Substitutions in a minibinder against a RusA family endodeoxyribonuclease

The target is the RusA family crossover junction endodeoxyribonuclease of Acetobacterium wieringae.

Target sequence: MSDSIRFSIPGPPMGKGQTRLSKGGFDFTPEHILDYENRVKNVCIEKCQQRQANYGGQVAVDITAFYAIPSSCSEKKQAEIRNGARPVKKPDLDNIAKIILDALNHVAWQDDKQVVCMVLTKKYAAVPCVSVGVHYLE

Starting minibinder sequence: MKMTLSEVDELFFLLMVIAMDRVRKISLKEGLSVEEMYKIGMKVMKKLDELEKEMEKEVQEEEKQ

Here is the predicted structure of the unmutated complex.
């Protein structure tokens, strides 16, 4: 039985805010958000298909968002990034968590209420992506 | 092999983080463009992914036995 799985979603971090997208108060999800959620699901499914875990139990999740290094910035900013400065920019970590957790319902777990602990981290990297670790506790 | 699939996952996450930290630090010190450091990072990540998949197969074959 696997006690954890880990996978990376290629591309820049993406977030999903709580917004009212229609005048009637209907929630709907834009196509680019749906496409990203499907990418998250597919990467997770490919990783999980040969593994067995307790998908109904307590789960801890870690998410590391790797942001692209800015193509232009001051020499001071470049030095700060070289020395480990973190991205102070959107998307916000809570919005990143929302799109990841929504995408993983019925994939990595049954319902995201099972998530009892989250660790969220921003980093700069040469290759933007989002690394997701899912830890099955009990 | 004595590793589990979960241990392979966490090893390659650690390797990716370390590699990307070094690529970022060296690239910015040497004044490389964002495009050039992206190409270097992609080469490194591709090699790590290939090795990870190879180790995953070895672990999975041992678990079937």

Every structure and every effect on binding described here comes from computation, not from an experiment.

The first variant, p.Asp21Tyr, is predicted to be a large regression from the starting design. Binder Asp21, in helix 1, only grazes target Lys123, yet with tyrosine there the binder can no longer be placed reliably on the target. The ring may be too bulky, or the negative charge may matter, but so faint a contact cannot settle this. The starting design remains the incumbent, the best design so far and the one on which the next substitution is made.

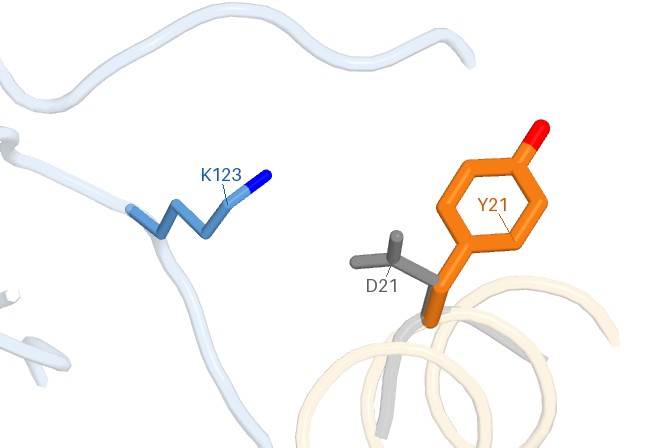
Close-up of p.Asp21Tyr laid onto the earlier design's pose, with the old side chain gray, the new one orange and target Lys123 blue. Each close-up shows one of several predicted models, with close polar atoms joined by dashes; some don't hold up in repeat predictions, and the text doesn't count them.

Under p.Lys29Glu, the predicted affinity of the binder moves sharply upward. Lys29, in binder helix 1, hardly reaches target Arg82, whereas the glutamate packs against it, and binder Lys25 gives up its own contact with that arginine. No salt bridge is modelled for Glu29, but exchanging a positive charge for a negative one beside an arginine plausibly turns repulsion into attraction. This variant becomes the incumbent.

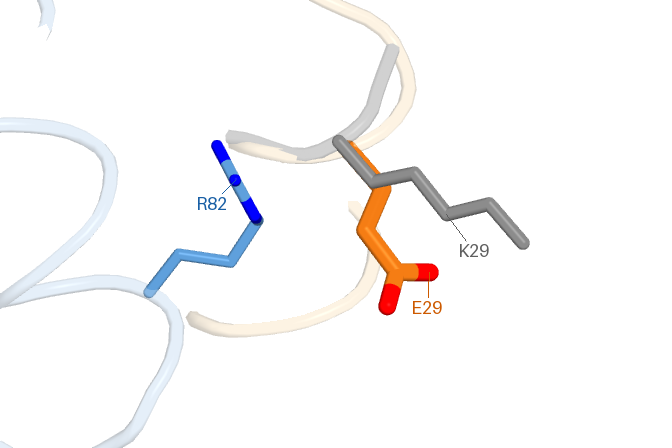
Close-up of p.Lys29Glu with target Arg82.

With p.Met45Leu, the binder likely ranks far below the incumbent. Both side chains, on helix 2, rest against target Val127, and the losses appear elsewhere. Binder Asp21 loses the salt bridge it makes to target Lys123 in the incumbent, binder Met37 leaves target Ala126, and binder Gln60 loses its hydrogen bond to target Gln50. Branched leucine may fit less easily than flexible methionine and so shift how the helices sit. Met45 stays.

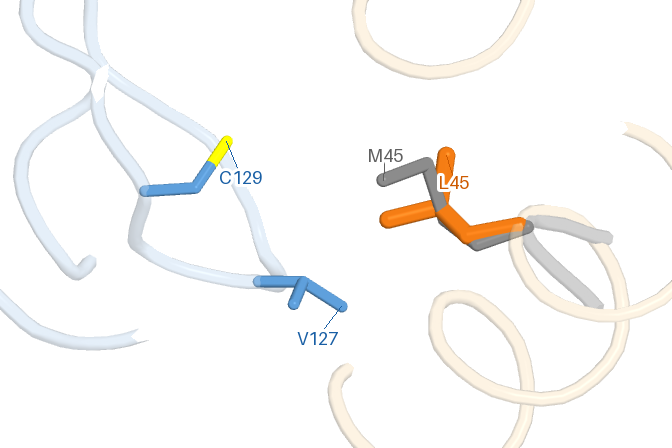
Close-up of p.Met45Leu with target Val127 and Cys129.

The variant p.Tyr38Met is computed to be a major step back from the incumbent. Tyr38, in binder helix 2, lies against Val127 and Pro128 in a target loop, and the methionine variant has no dependable modelled arrangement. Aromatic rings often pack well against proline, and a flexible chain probably cannot replace that broad, rigid face. Tyr38 is retained.

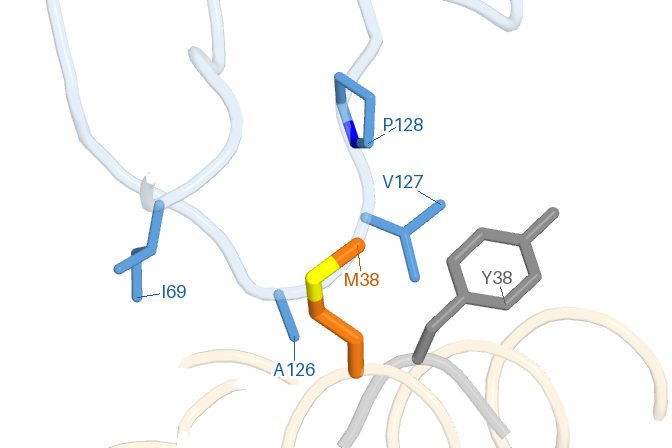
Close-up of p.Tyr38Met with target Ile69, Ala126, Val127 and Pro128.

Under p.Glu29Asp, predicted affinity hardly moves. The shorter acid still packs against target Arg82 and adds a salt bridge to it. This suggests that either acid supplies the useful charge, and it shows that an extra salt bridge in a model need not improve a design. The incumbent keeps Glu29.

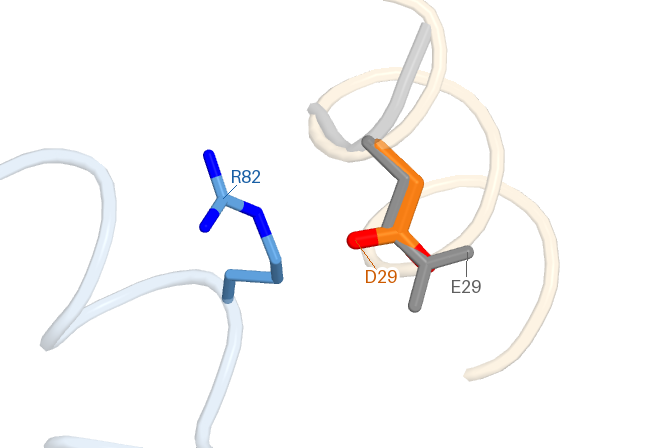
Close-up of p.Glu29Asp with target Arg82.

With p.Leu28Asn, the binder is expected to rank far beneath the incumbent. Leu28, in binder helix 1, nestles against target Ile69 and against Ile81 and Arg82 on a target helix. With asparagine, the binder's placement becomes uncertain. The two side chains are similar in shape, so the likely problem is a polar amide facing isoleucine side chains that offer it no hydrogen bonds. The substitution is dropped.

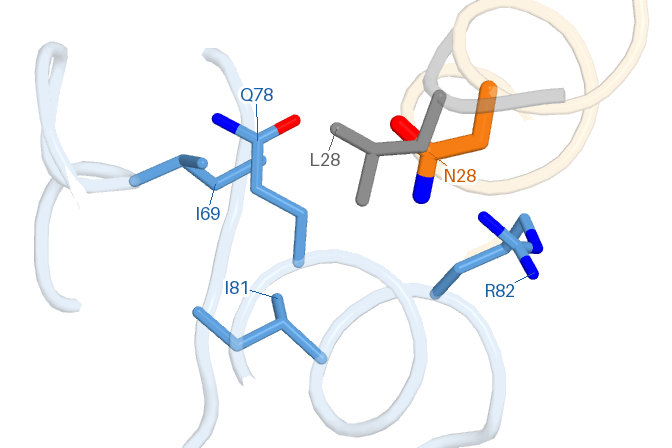
Close-up of p.Leu28Asn laid onto the earlier design's pose, with target Ile69, Gln78, Ile81 and Arg82.

For p.Asp21Thr, the prediction is a severe regression. In the incumbent, binder Asp21 forms a salt bridge with Lys123 on a target strand, while the threonine variant yields no trustworthy complex. Since small threonine fares badly just as large tyrosine does, bulk alone is an unlikely explanation. Both remove the carboxylate, which may matter in the binder as it stands. Asp21 stays.

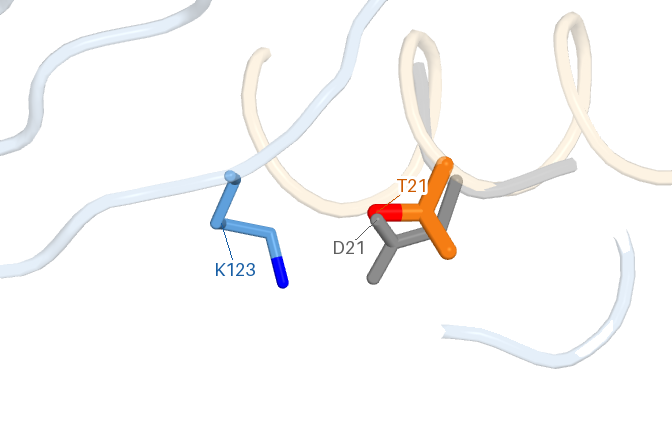
Close-up of p.Asp21Thr laid onto the earlier design's pose, with target Lys123.

Under p.Ser6Gln, modelled affinity falls steeply. Ser6, early in binder helix 1, hydrogen-bonds to target Asp3 and to the backbone of target Asp3 and Ser4. The glutamine variant cannot be positioned with confidence. Glutamine also forms hydrogen bonds, but its longer reach probably overshoots partners that suit a short hydroxyl side chain. Ser6 is kept.

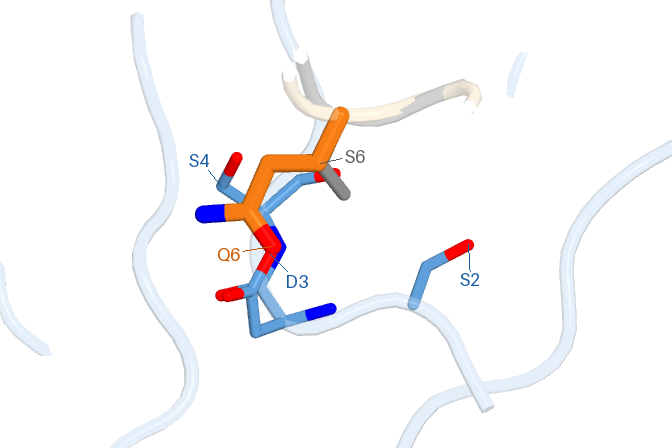
Close-up of p.Ser6Gln laid onto the earlier design's pose, with target Ser2, Asp3 and Ser4.

With p.Glu29Leu, the design likely ranks far below the incumbent as a binder. Glu29 packs against target Arg82, whereas leucine leaves the modelled complex ill defined. Glutamate and aspartate perform alike here, and lysine and leucine much worse, so the position appears to reward a negative charge, beyond the mere absence of a positive one. Glu29 remains.

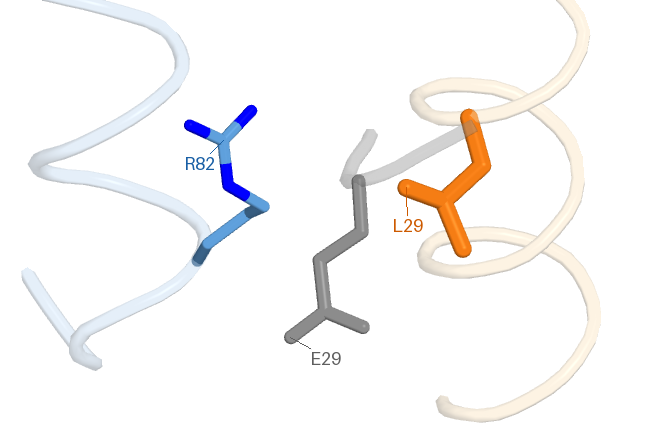
Close-up of p.Glu29Leu with target Arg82.

The substitution p.Leu28Glu brings a large predicted setback. The leucine's packing on target Ile69, Ile81 and Arg82 gives way to a complex too uncertain to interpret. An acid might seem suited to that arginine, but this position also faces the isoleucines. Taken with the asparagine result, this points to a need for hydrophobic character, even though the very next binder residue favors a charge. The incumbent is unchanged.

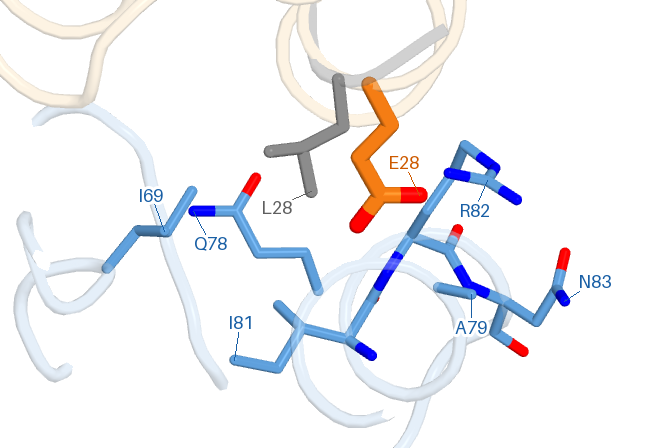
Close-up of p.Leu28Glu laid onto the earlier design's pose, with target residues including Ile69, Gln78, Ile81 and Arg82.

Under p.Glu56Trp, the computed affinity moves downward. Glu56, in binder helix 2, forms salt bridges with target Lys47 and Arg51, and tryptophan merely packs against them. Binder Ser6 gains a hydrogen bond to target Arg51 and binder Phe13 reaches target Thr64, while binder Gln60 loses its bond to target Gln50. The new contacts apparently do not repay the loss of charge pairing at this basic patch, and Glu56 stays.

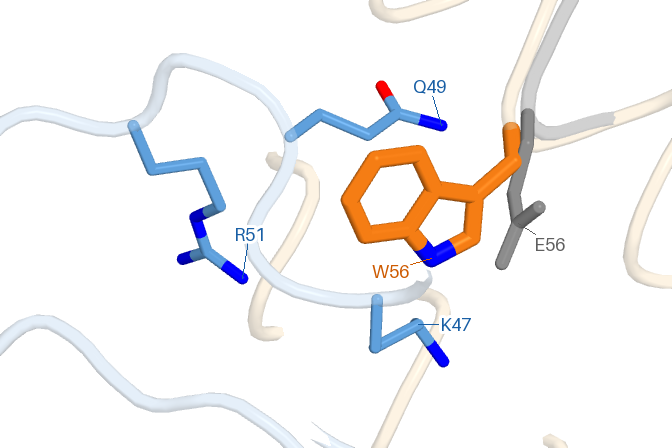
Close-up of p.Glu56Trp with target Lys47, Gln49 and Arg51.

With p.Arg24Ala, the binder likely ranks above the incumbent. Arg24, in binder helix 1, packs against target Ile69, Ile81 and Tyr124 and hydrogen-bonds to the backbone of target Ile81 and Arg82. Alanine keeps only the Ile69 contact. However, binder Val17 now meets target Phe66 and Lys123, and binder Met20 meets target Ala125, so removing the long side chain may let the helix settle closer. The links from binder Asp21 to target Lys123 and from binder Gln60 to target Gln50 both disappear, which cautions against treating either as essential. This variant becomes the incumbent, carrying p.Lys29Glu + p.Arg24Ala.

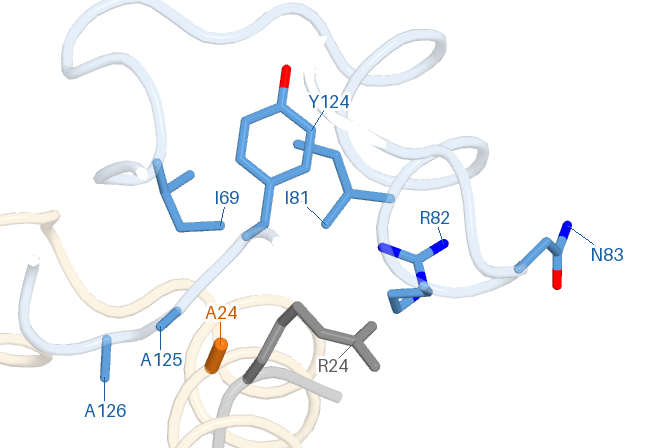
Close-up of p.Arg24Ala with target residues including Ile69, Ile81, Arg82, Tyr124 and Ala125.

The variant p.Met20Asn is a predicted improvement on the incumbent. Met20, in binder helix 1, packs against target Ala125 and Val127. Asparagine preserves that packing and adds hydrogen bonds to the backbone of target Ala126 and Val127, while its own backbone bonds to that of Ala126. Binder Ala24 also gains contact with target Ala125. A loop with nonpolar side chains still has polar backbone groups, and satisfying them with a short amide is the probable benefit. The substitution is carried forward in the new incumbent.

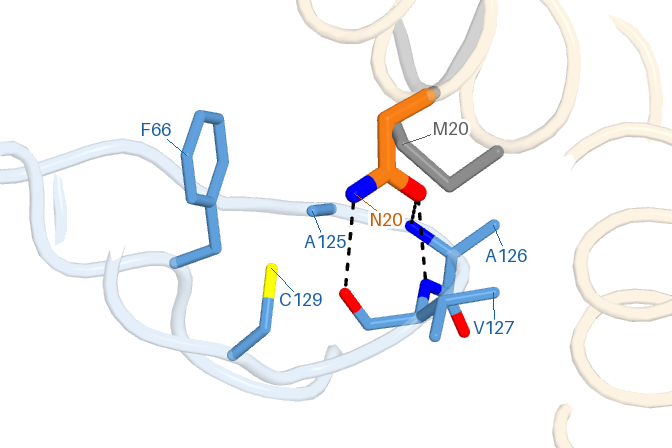
Close-up of p.Met20Asn with target Phe66, Ala125, Ala126, Val127 and Cys129.

Under p.Phe13Leu, expected affinity drops a long way. Phe13, in binder helix 1, spans Arg6 and Ser131 on the target's strands, but leucine reaches only Arg6. The smaller side chain is still hydrophobic, so the reach and flat face of the ring are likely what is missed. Phe13 is retained.

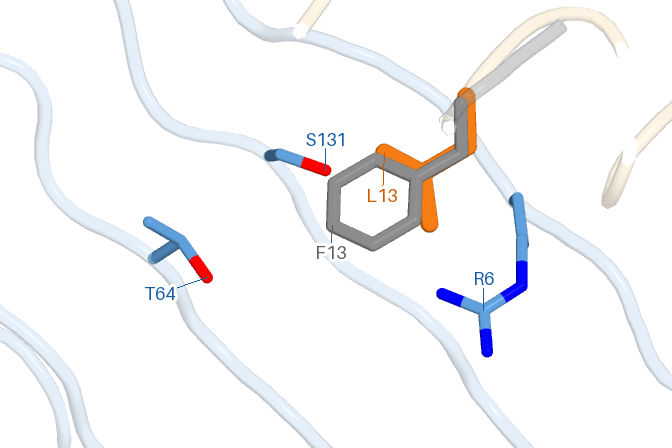
Close-up of p.Phe13Leu with target Arg6, Thr64 and Ser131.

With p.Leu28Phe, the binder probably ranks below the incumbent. At this stage Leu28 contacts target Gln78, Ile81 and Arg82, and phenylalanine keeps these and adds Ile69. Binder Met16 also gains target Cys129. Yet binder Asn20 loses its backbone-to-backbone bond with target Ala126, and binder Ala24 parts from target Ala125 and Ala126. The larger ring may prop the helix away from that loop. The penalty is milder than for the polar replacements in an earlier incumbent, but Leu28 stays.

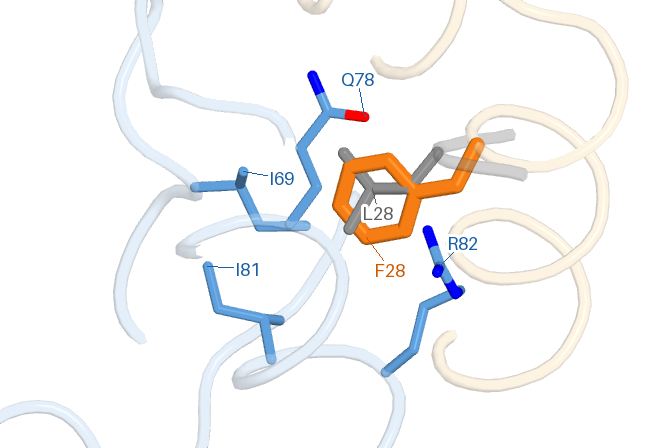
Close-up of p.Leu28Phe with target Ile69, Gln78, Ile81 and Arg82.

For p.Glu52Gln, the prediction is essentially no change from the incumbent. Glu52, in binder helix 2, forms a salt bridge with target Lys47, which glutamine only brushes, and binder Ser6 picks up a hydrogen bond to target Ser2. The bridge may be dispensable because binder Asp9 and Glu56 also pair with that lysine. The substitution is not adopted.

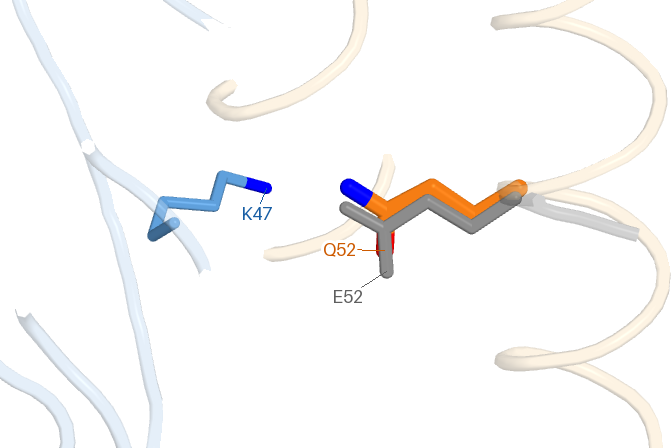
Close-up of p.Glu52Gln with target Lys47.

Under p.Val34Ala, modelled affinity stays about level. Val34, in binder helix 2, touches Ile69 and Ser71 in a target loop, and alanine retains only Ser71. The loss may cost little because binder Ala24 and Met37 also cover target Ile69. The incumbent keeps Val34.

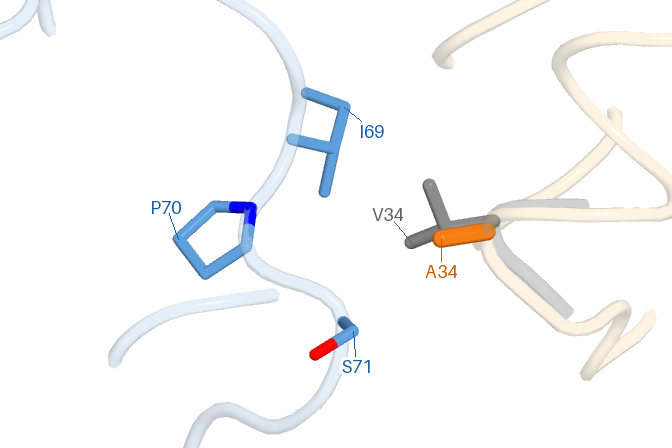
Close-up of p.Val34Ala with target Ile69, Pro70 and Ser71.

With p.Phe13Met, the binder is predicted to rank far below the incumbent. Methionine keeps the contact with target Arg6 but trades target Ser131 for Phe7 and Ser8. Binder Asp9 loses its hydrogen bond to the backbone of target Arg6, and binder Met16 moves from target Phe66 to Cys129. Both leucine and methionine let go of Ser131, which supports the inference that the aromatic ring seats this part of the helix across the strands. Phe13 stays.

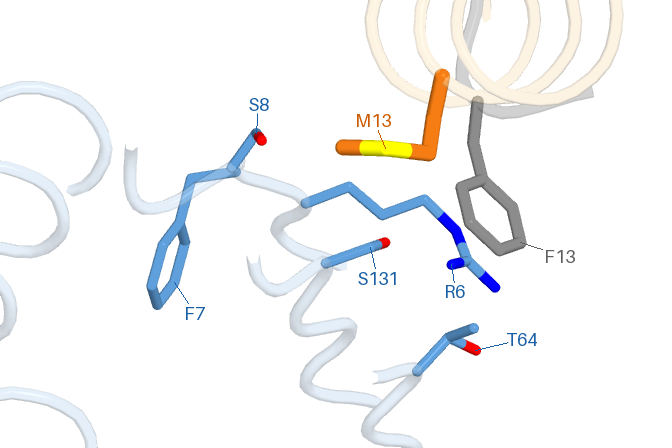
Close-up of p.Phe13Met with target Arg6, Phe7, Ser8, Thr64 and Ser131.

The best design overall carries p.Met20Asn + p.Arg24Ala + p.Lys29Glu. It is predicted to bind far better than the starting design, and its interface is modelled with confidence.

Final minibinder sequence: MKMTLSEVDELFFLLMVIANDRVAKISLEEGLSVEEMYKIGMKVMKKLDELEKEMEKEVQEEEKQ

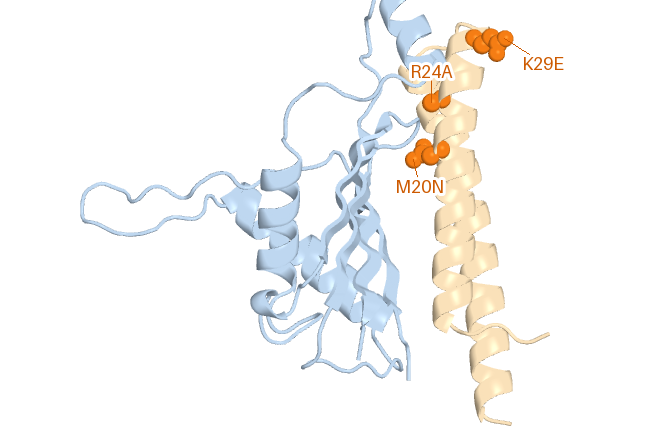
The whole final complex, with the target pale blue, the binder pale orange and the side chains from p.Met20Asn + p.Arg24Ala + p.Lys29Glu as orange spheres.

Against this target, the predictions favor a binder whose first helix lies close to the surface and matches its chemistry from point to point. They favor a short hydrogen-bonding serine at binder position 6 for target Asp3 and Ser4, and an aromatic ring at 13 across target Arg6 and Ser131. Further along, they favor asparagine at 20 for the backbone of target Ala126 and Val127, a small residue at 24, a medium-sized hydrophobic leucine at 28 against target Ile81, and either acid at 29 beside target Arg82. Aspartate is the best of the residues tried at 21, although its salt bridge is absent from the final model.

On the second helix, the predictions favor binder Tyr38 and Met45 against the target loop around Val127, and an acid at 56 for target Lys47 and Arg51. Binder Asp9 pairs with that same basic patch and binder Glu10 with target Arg6, though no variant tests either. Positions 34 and 52 look more forgiving, accepting alanine and glutamine respectively.

The changes to avoid, by these predictions, are a long glutamine at binder position 6, polar or bulkier residues at 28, and loss of the acid at 21, 29 or 56. Seemingly mild hydrophobic exchanges deserve equal care, since replacing the ring at 13 or 38 with a nonaromatic chain, or Met45 with leucine, carries a large computed cost.